Engineer: How does a small protein grip a site that mixes oily side chains with charged arginines and polar backbone? The target is a phospholipid N-methyltransferase from Gammaproteobacteria, and the design is a 66-residue minibinder with two helices.

Target sequence: MQSSARFLKKFLDSPATVGSIIPSSRMLVSAMLSPVDWARAETIVELGAGTGVITRAIEGRRRSDSTFLAFESDPQMRAELGRRYPDALLEDDAFHMHAALERRGLENADCVISGLPFANFPRNQQAGLITAIHDALRPGGLFVAFQYTRQLQPYLDSTYGDIARRLVLFNVPPALVYICRKGE

Starting binder: QDMSIEEAEEQFAEYKKFADRIASLAESVEEKGEISKDFAERVKALLKKQVDNDREFVEEYKKENQ

In silico complex, binder last:
Amino acid sequence: MQSSARFLKKFLDSPATVGSIIPSSRMLVSAMLSPVDWARAETIVELGAGTGVITRAIEGRRRSDSTFLAFESDPQMRAELGRRYPDALLEDDAFHMHAALERRGLENADCVISGLPFANFPRNQQAGLITAIHDALRPGGLFVAFQYTRQLQPYLDSTYGDIARRLVLFNVPPALVYICRKGE
Amino acid sequence: QDMSIEEAEEQFAEYKKFADRIASLAESVEEKGEISKDFAERVKALLKKQVDNDREFVEEYKKENQ
């Protein structure tokens, strides 16, 4: 059938963008967001919002009276996110997320959801960011991140007392979702 | 609650079944003359690479959860 030949041609042109063979973005986003208690979450932080794939899904799940801070360092992407999601509070520097919360009169976050490519940061910055996230979370708060390698595991183990991992194989490349809970 | 080894293996089996279906589709479409043999072989090669990558990912997970 011509539709099947057209589908296959798109596959070879851009396998990563032809999620039609692997519906990866929806499965990954679902795995990341399902652990969050959206009925109770009052303050939500997203790190590495990028083009807004996870951002859109957060906006669809969060309470209308919740506060949502979305961090993106690229000023062009951040401006576009602000246009698309006018109720999201845009920030530029994930390393200063506690200060961003404080400026807005917020003590802590109920959850932090990260699409940041931690493996691309120097190791001292990885550890620092993991600690900053933990400090920004309320007791019992949740940190969720996806990674393509296990490089982050030692920093998570030294910081969080309750870590769960879930595989998402319907992804290109396959991913680990880390679900980390801060102690009470 | 880590994903169990059994659940990881089940997810891989589903992924491989999906990939096998796409490979069969490529063969069928090539037989009808709608794509070239070379194109069909490239689709199958890419699927094999992705399946092999996923298999390695699951095997690494199993080692760490033993």

Analyst: The binder spans two patches. One is the target's N-terminal helix, with A5, L8, F11 and L12. The other is a strand and loop carrying target R165, R166, L167, L169 and F170. All structures and binding outcomes here are computational estimates, with no measurement behind them.

Engineer: What does R42M do to the starting binder? R42, in its second helix, rests against target L12.

Analyst: Predicted binding is weaker, so the starting design remains the current lead. The mutant has no reliable placement on the target, which leaves the cause unclear. Methionine looks like a natural partner for leucine, but arginine may already offer it a hydrocarbon stem while keeping a charged tip in water.

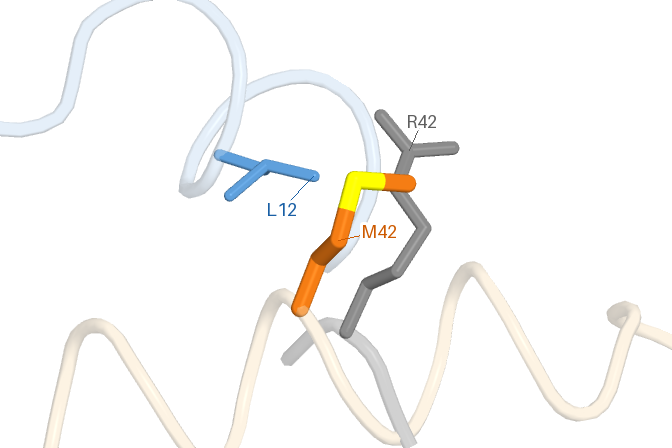
R42M beside target L12, with the old side chain in gray, the new one in orange and target residues in blue. Only one of the repeated predictions is pictured each time, with dashes for its possible hydrogen bonds; the discussion ignores those that don't recur across predictions.

Engineer: How about Y15L+Y61R? Binder Y15, in the first helix, touches target L169 and F170, while Y61, in the second, touches target L167 and L176.

Analyst: The modelled interface deteriorates, and both tyrosines stay. No dependable bound arrangement emerges. Taking two rings away from hydrophobic partners plausibly costs packing, though the effects of the two mutations cannot be separated.

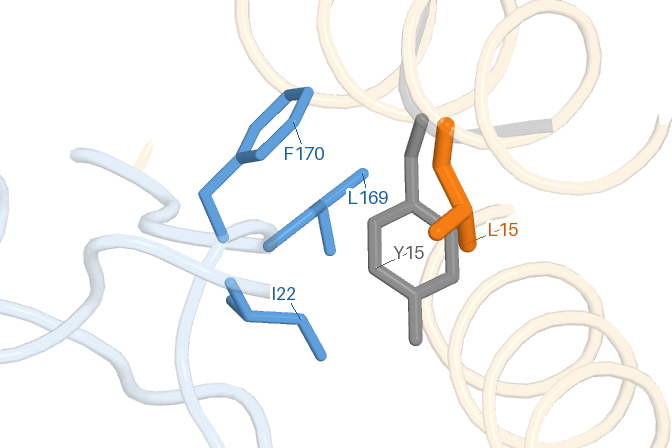
Y15L, overlaid on the earlier design's pose, with target I22, L169 and F170.

Engineer: Binder D54 sits in the second helix against target L169 and P174. What happens with D54W?

Analyst: By the model, this mutant is less likely to bind, and it is dropped. Its position on the target is uncertain, so I can only suggest that a bulky, mostly nonpolar indole is a poor match for this spot beside the target loop.

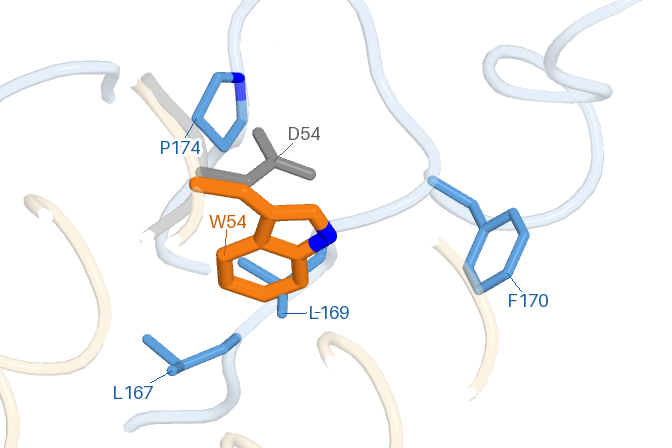
D54W, overlaid on the earlier design's pose, with target L167, L169, F170 and P174.

Engineer: And Y61W, at the tyrosine that lies against target L167 and L176?

Analyst: The modelled interface improves, making this mutant the current lead. W61 keeps both leucine contacts and also lies against target R165. The broader ring probably covers the leucines and the arginine together, enough to outweigh two losses: binder F57's contact with target A175 and binder N65's hydrogen bond to target R165.

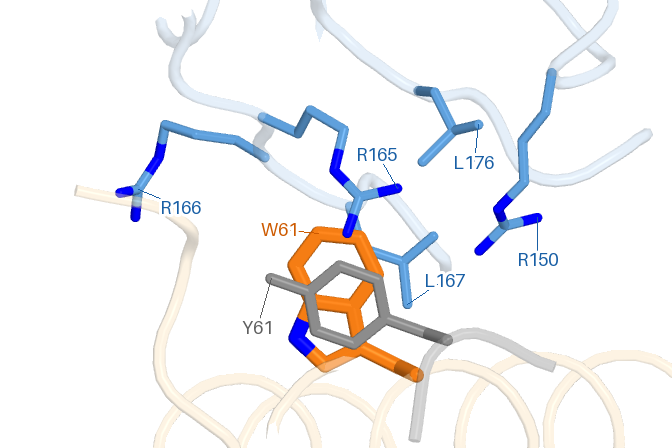
Y61W among target R150, R165, R166, L167 and L176.

Engineer: In the loop between the binder's helices, I35 touches target A5. What comes of I35P?

Analyst: Predicted binding is much weaker, so I35 is retained. There is no trustworthy complex to inspect. Proline restricts the backbone and removes an amide hydrogen, so it may distort the connection between the helices as well as giving up isoleucine's packing.

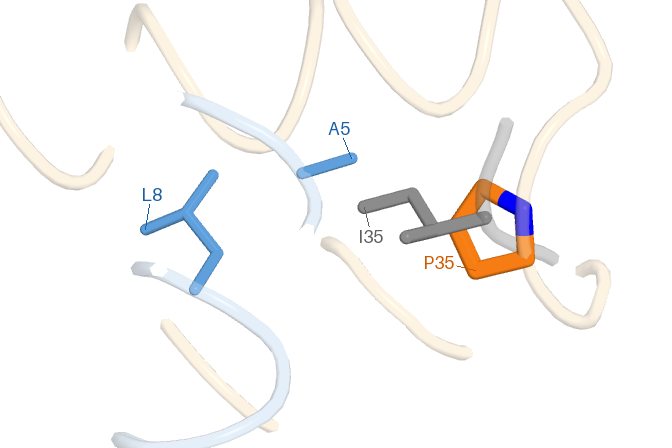
I35P near target A5 and L8.

Engineer: Consider D54L+W61F. In the current lead, D54 touches target L169, and W61 covers target R165, L167 and L176.

Analyst: The modelled interface deteriorates sharply, and neither mutation is kept. The model cannot place this binder with confidence. A smaller ring at 61 might cover less surface, and position 54 might need its polarity, but this pair cannot distinguish those explanations.

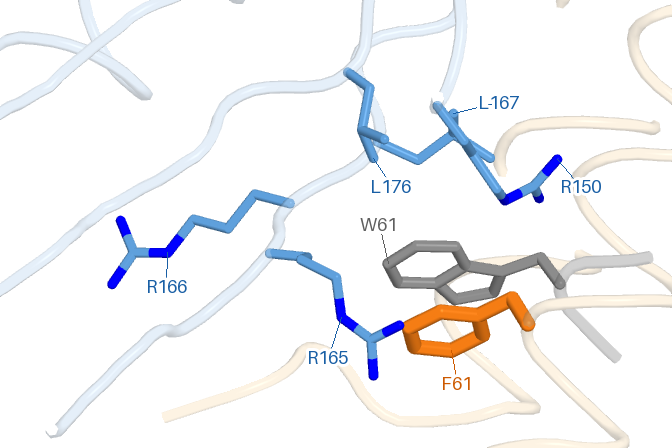
W61F with target R150, R165, R166, L167 and L176.

Engineer: What about F39I+F57I, both in the second helix? F39 contacts target L8, K9 and L12, and F57 currently contacts target P174.

Analyst: Predicted binding is stronger, and both mutations join Y61W in the current lead. I39 retains only target K9, while I57 reaches target L167 and L169 as well as P174. Binder E34 also shifts from target Q2 to M1. A compact branched side chain may nest better among the leucines at 57, although either mutation could be responsible for the gain.

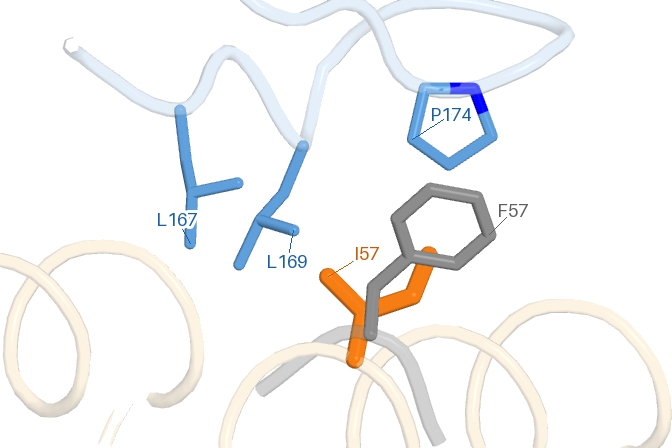
F57I with target L167, L169 and P174.

Engineer: How does M3Q+W61Y fare? M3, in the binder's opening loop, makes a backbone-to-backbone hydrogen bond with target R165 and touches R166 and L167. W61 lies on target R165, L167 and L176.

Analyst: The model makes it far less likely to bind, so the current lead stands. Q3 preserves methionine's contacts and adds a hydrogen bond to the backbone of target L167, but Y61 touches only L167. Binder F12 and Y15 gain contact with target L169, while binder D2 stops packing against target R165 and binder E7 loses its salt bridge to target R166. Reduced coverage at 61 fits the earlier advantage of tryptophan, but M3Q may contribute too.

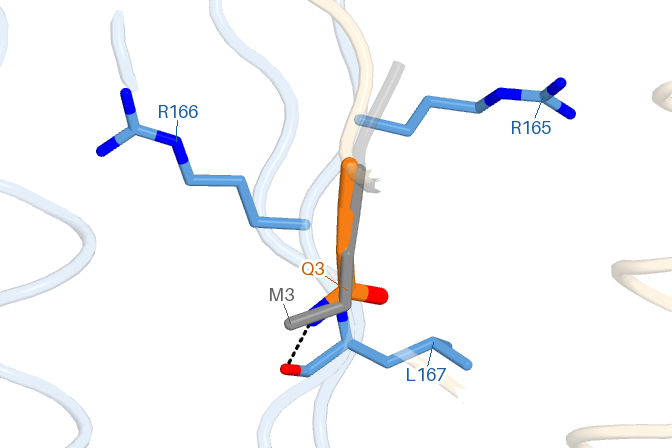
M3Q alongside target R165, R166 and L167.

Engineer: Q11, in the binder's first helix, hydrogen-bonds to the backbone of target L167 and L169 and touches V168, L169 and F170. What does Q11I do?

Analyst: It greatly weakens predicted binding, and Q11 stays. I11 touches only target L169, and binder E14 loses target F170, although binder D54 gains a hydrogen bond to that residue's backbone. The likely lesson is that hydrophobic residues still have polar backbones, which glutamine's amide can satisfy and isoleucine's side chain cannot.

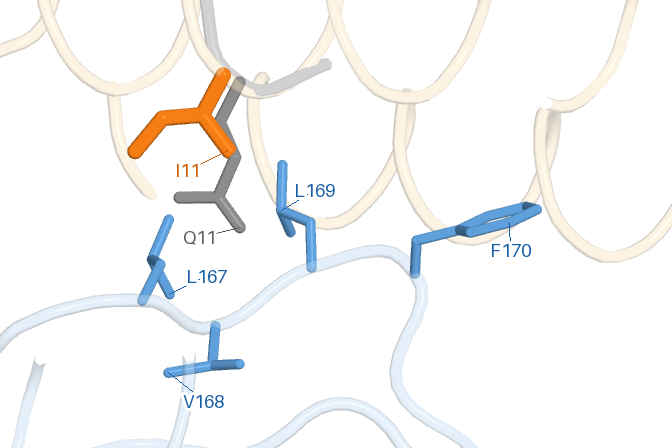
Q11I with target L167, V168, L169 and F170.

Engineer: And E34M, where the binder's connecting loop meets target M1?

Analyst: Predicted binding is essentially unchanged, so the current lead keeps E34. M34 touches target M1 and Q2, and binder V29 also reaches M1. Chain ends are often mobile, which may be why extra contact there counts for little.

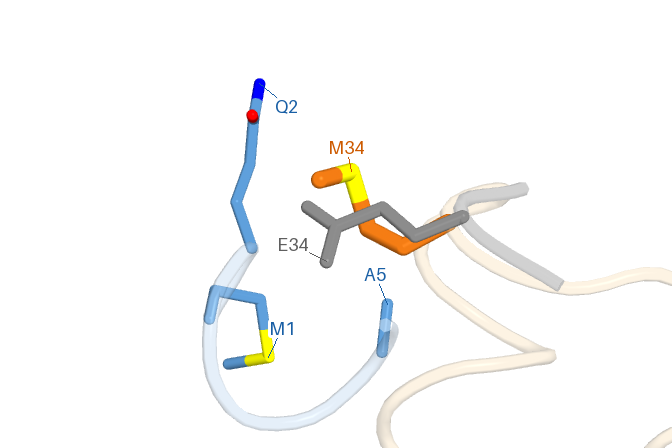
E34M near target M1, Q2 and A5.

Engineer: Binder E7, in the first helix, forms a salt bridge with target R166. What follows from E7W?

Analyst: The modelled interface deteriorates badly, and the mutation is discarded. W7 touches target A31, R166 and L167 and hydrogen-bonds to the L167 backbone. Binder A8 gains target L167, and binder W61 gains target R150. However, the salt bridge is gone, binder D2 and M3 lose their hydrogen bonds to the target R165 backbone, and D2 no longer packs against that residue. The indole seems to win its contacts by displacing the binder's opening segment.

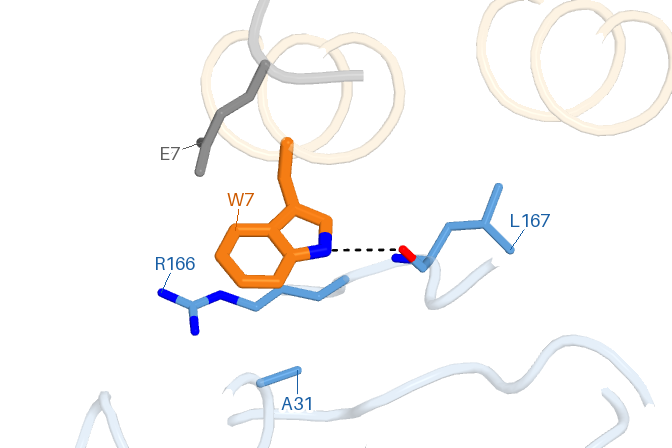
E7W with target A31, R166 and L167.

Engineer: What about D54L alone, replacing the aspartate next to target L169?

Analyst: This mutant is much less likely to bind, by the model, and the current lead is unchanged. No convincing docked structure results. Together with D54W, it suggests that larger nonpolar groups are unwelcome here despite the neighboring leucine. D54L might also account for the outcome of D54L+W61F, so the effect of W61F stays unresolved.

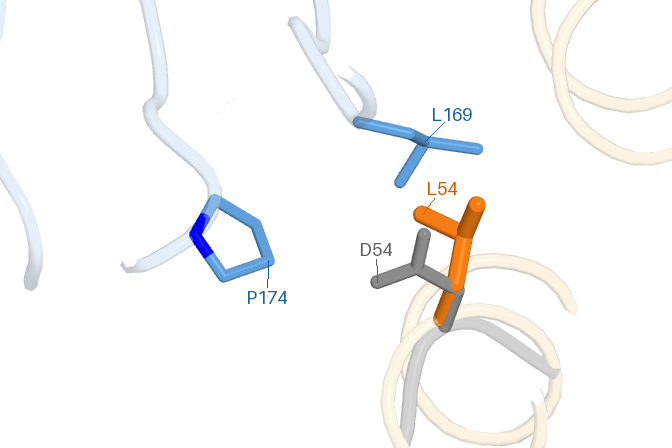
D54L, overlaid on the earlier design's pose, with target L169 and P174.

Engineer: D2, in the binder's opening loop, rests against target R165, forms a salt bridge with it and hydrogen-bonds to its backbone. How does D2L compare?

Analyst: Predicted binding falls steeply, so D2 remains. The mutant's contacts are too uncertain to read, but a leucine side chain can supply neither polar interaction. The aspartate probably fastens this end of the binder to the target strand.

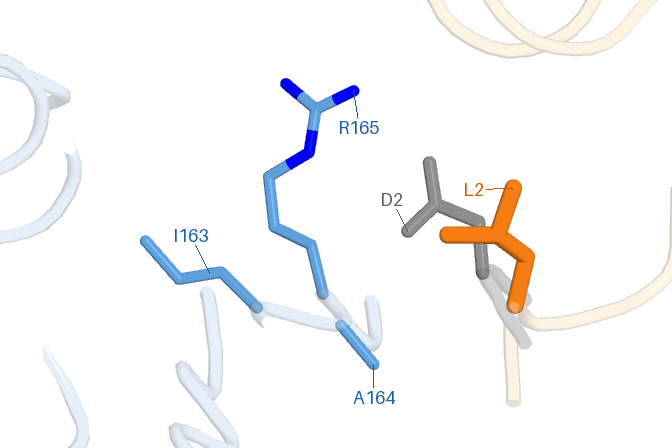
D2L beside target I163, A164 and R165.

Engineer: What does D54N do at the aspartate that touches target L169?

Analyst: The modelled interface improves, and D54N enters the current lead. N54 still touches target L169 and now hydrogen-bonds to its backbone, while binder F12 gains contact with the same leucine. Asparagine is about the size of aspartate but is neutral and can donate hydrogen bonds. A small polar partner for the backbone would explain why it helps where leucine and tryptophan do not.

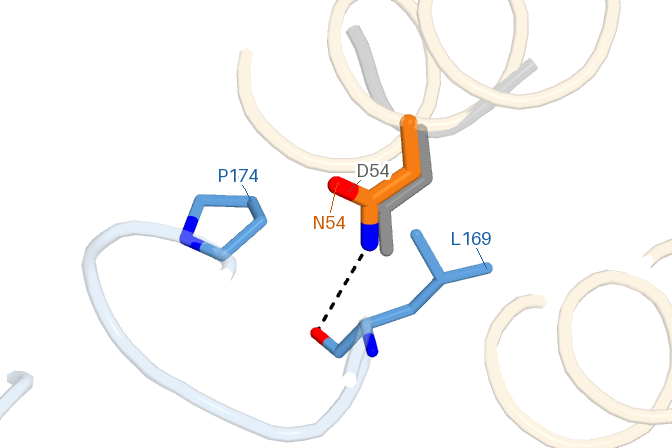
D54N with target L169 and P174.

Engineer: And E34D, shortening the loop glutamate that contacts target M1?

Analyst: The modelled interface is about as good as before, and E34 is kept. D34 only grazes target M1, A5 and K9. Since methionine also makes little difference, this position probably contributes little.

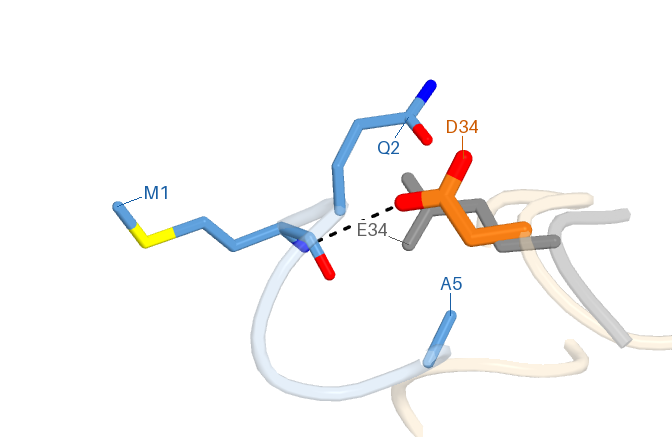
E34D near target M1, Q2 and A5.

Engineer: What happens with M3I+Q11M? Binder M3 pairs with the target R165 backbone and touches R166 and L167. Binder Q11 bonds to the backbone of target L167 and L169 and lies against V168 through F170.

Analyst: Predicted binding is far weaker, and neither mutation carries forward. The model settles on no credible complex. Methionine lacks glutamine's amide, so the result is consistent with Q11I, though branching at position 3 could also disturb the backbone pairing.

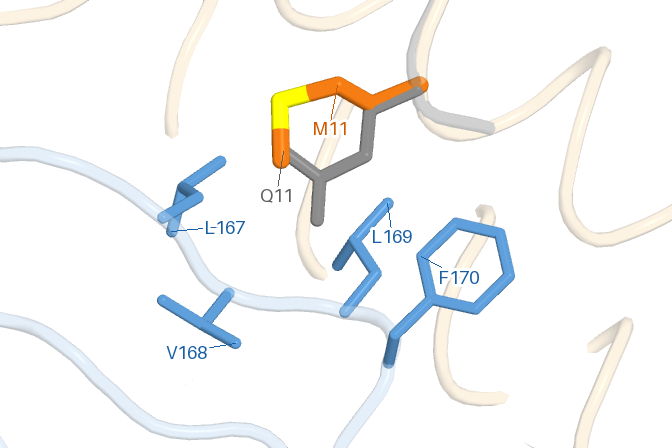
Q11M, overlaid on the earlier design's pose, with target L167, V168, L169 and F170.

Engineer: Which design comes out best overall?

Analyst: The one carrying F39I+D54N+F57I+Y61W. Its predicted binding is much stronger than the starting binder's, and its interface is modelled with confidence.

Final binder: QDMSIEEAEEQFAEYKKFADRIASLAESVEEKGEISKDIAERVKALLKKQVDNNREIVEEWKKENQ

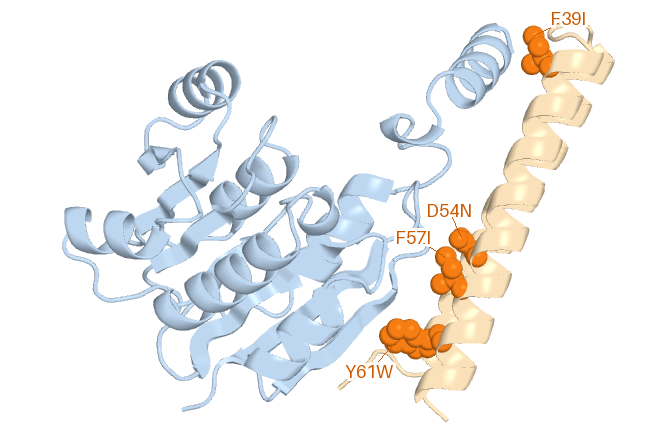
The whole final complex, with the target in pale blue, the binder in pale orange and side chains that differ from the start as orange spheres.

Engineer: So what does this target want from a binder?

Analyst: The predictions favor polar anchors along the target's strand and loop. Acidic binder residues D2 and E7 pair with target R165 and R166, and binder M3 adds backbone pairing. The amides of binder Q11 and N54 meet the target backbone, Q11 at L167 and both at L169.

Around those anchors, the predictions favor fitted hydrophobic packing: a broad tryptophan at binder position 61 over target R165, L167 and L176, and isoleucines at 39 and 57, which are supported only as a pair. Against the target's N-terminal helix, they favor keeping binder I35 and R42. Binder V43, L46 and L47 also sit there, though no mutant probes them, and position 34 tolerates both methionine and aspartate.

They argue against proline at binder position 35, large nonpolar residues at 54, and hydrophobic replacements at 2, 7 or 11. Even where the target looks oily, added contact is not expected to repay the loss of a well-placed salt bridge or hydrogen bond to its backbone.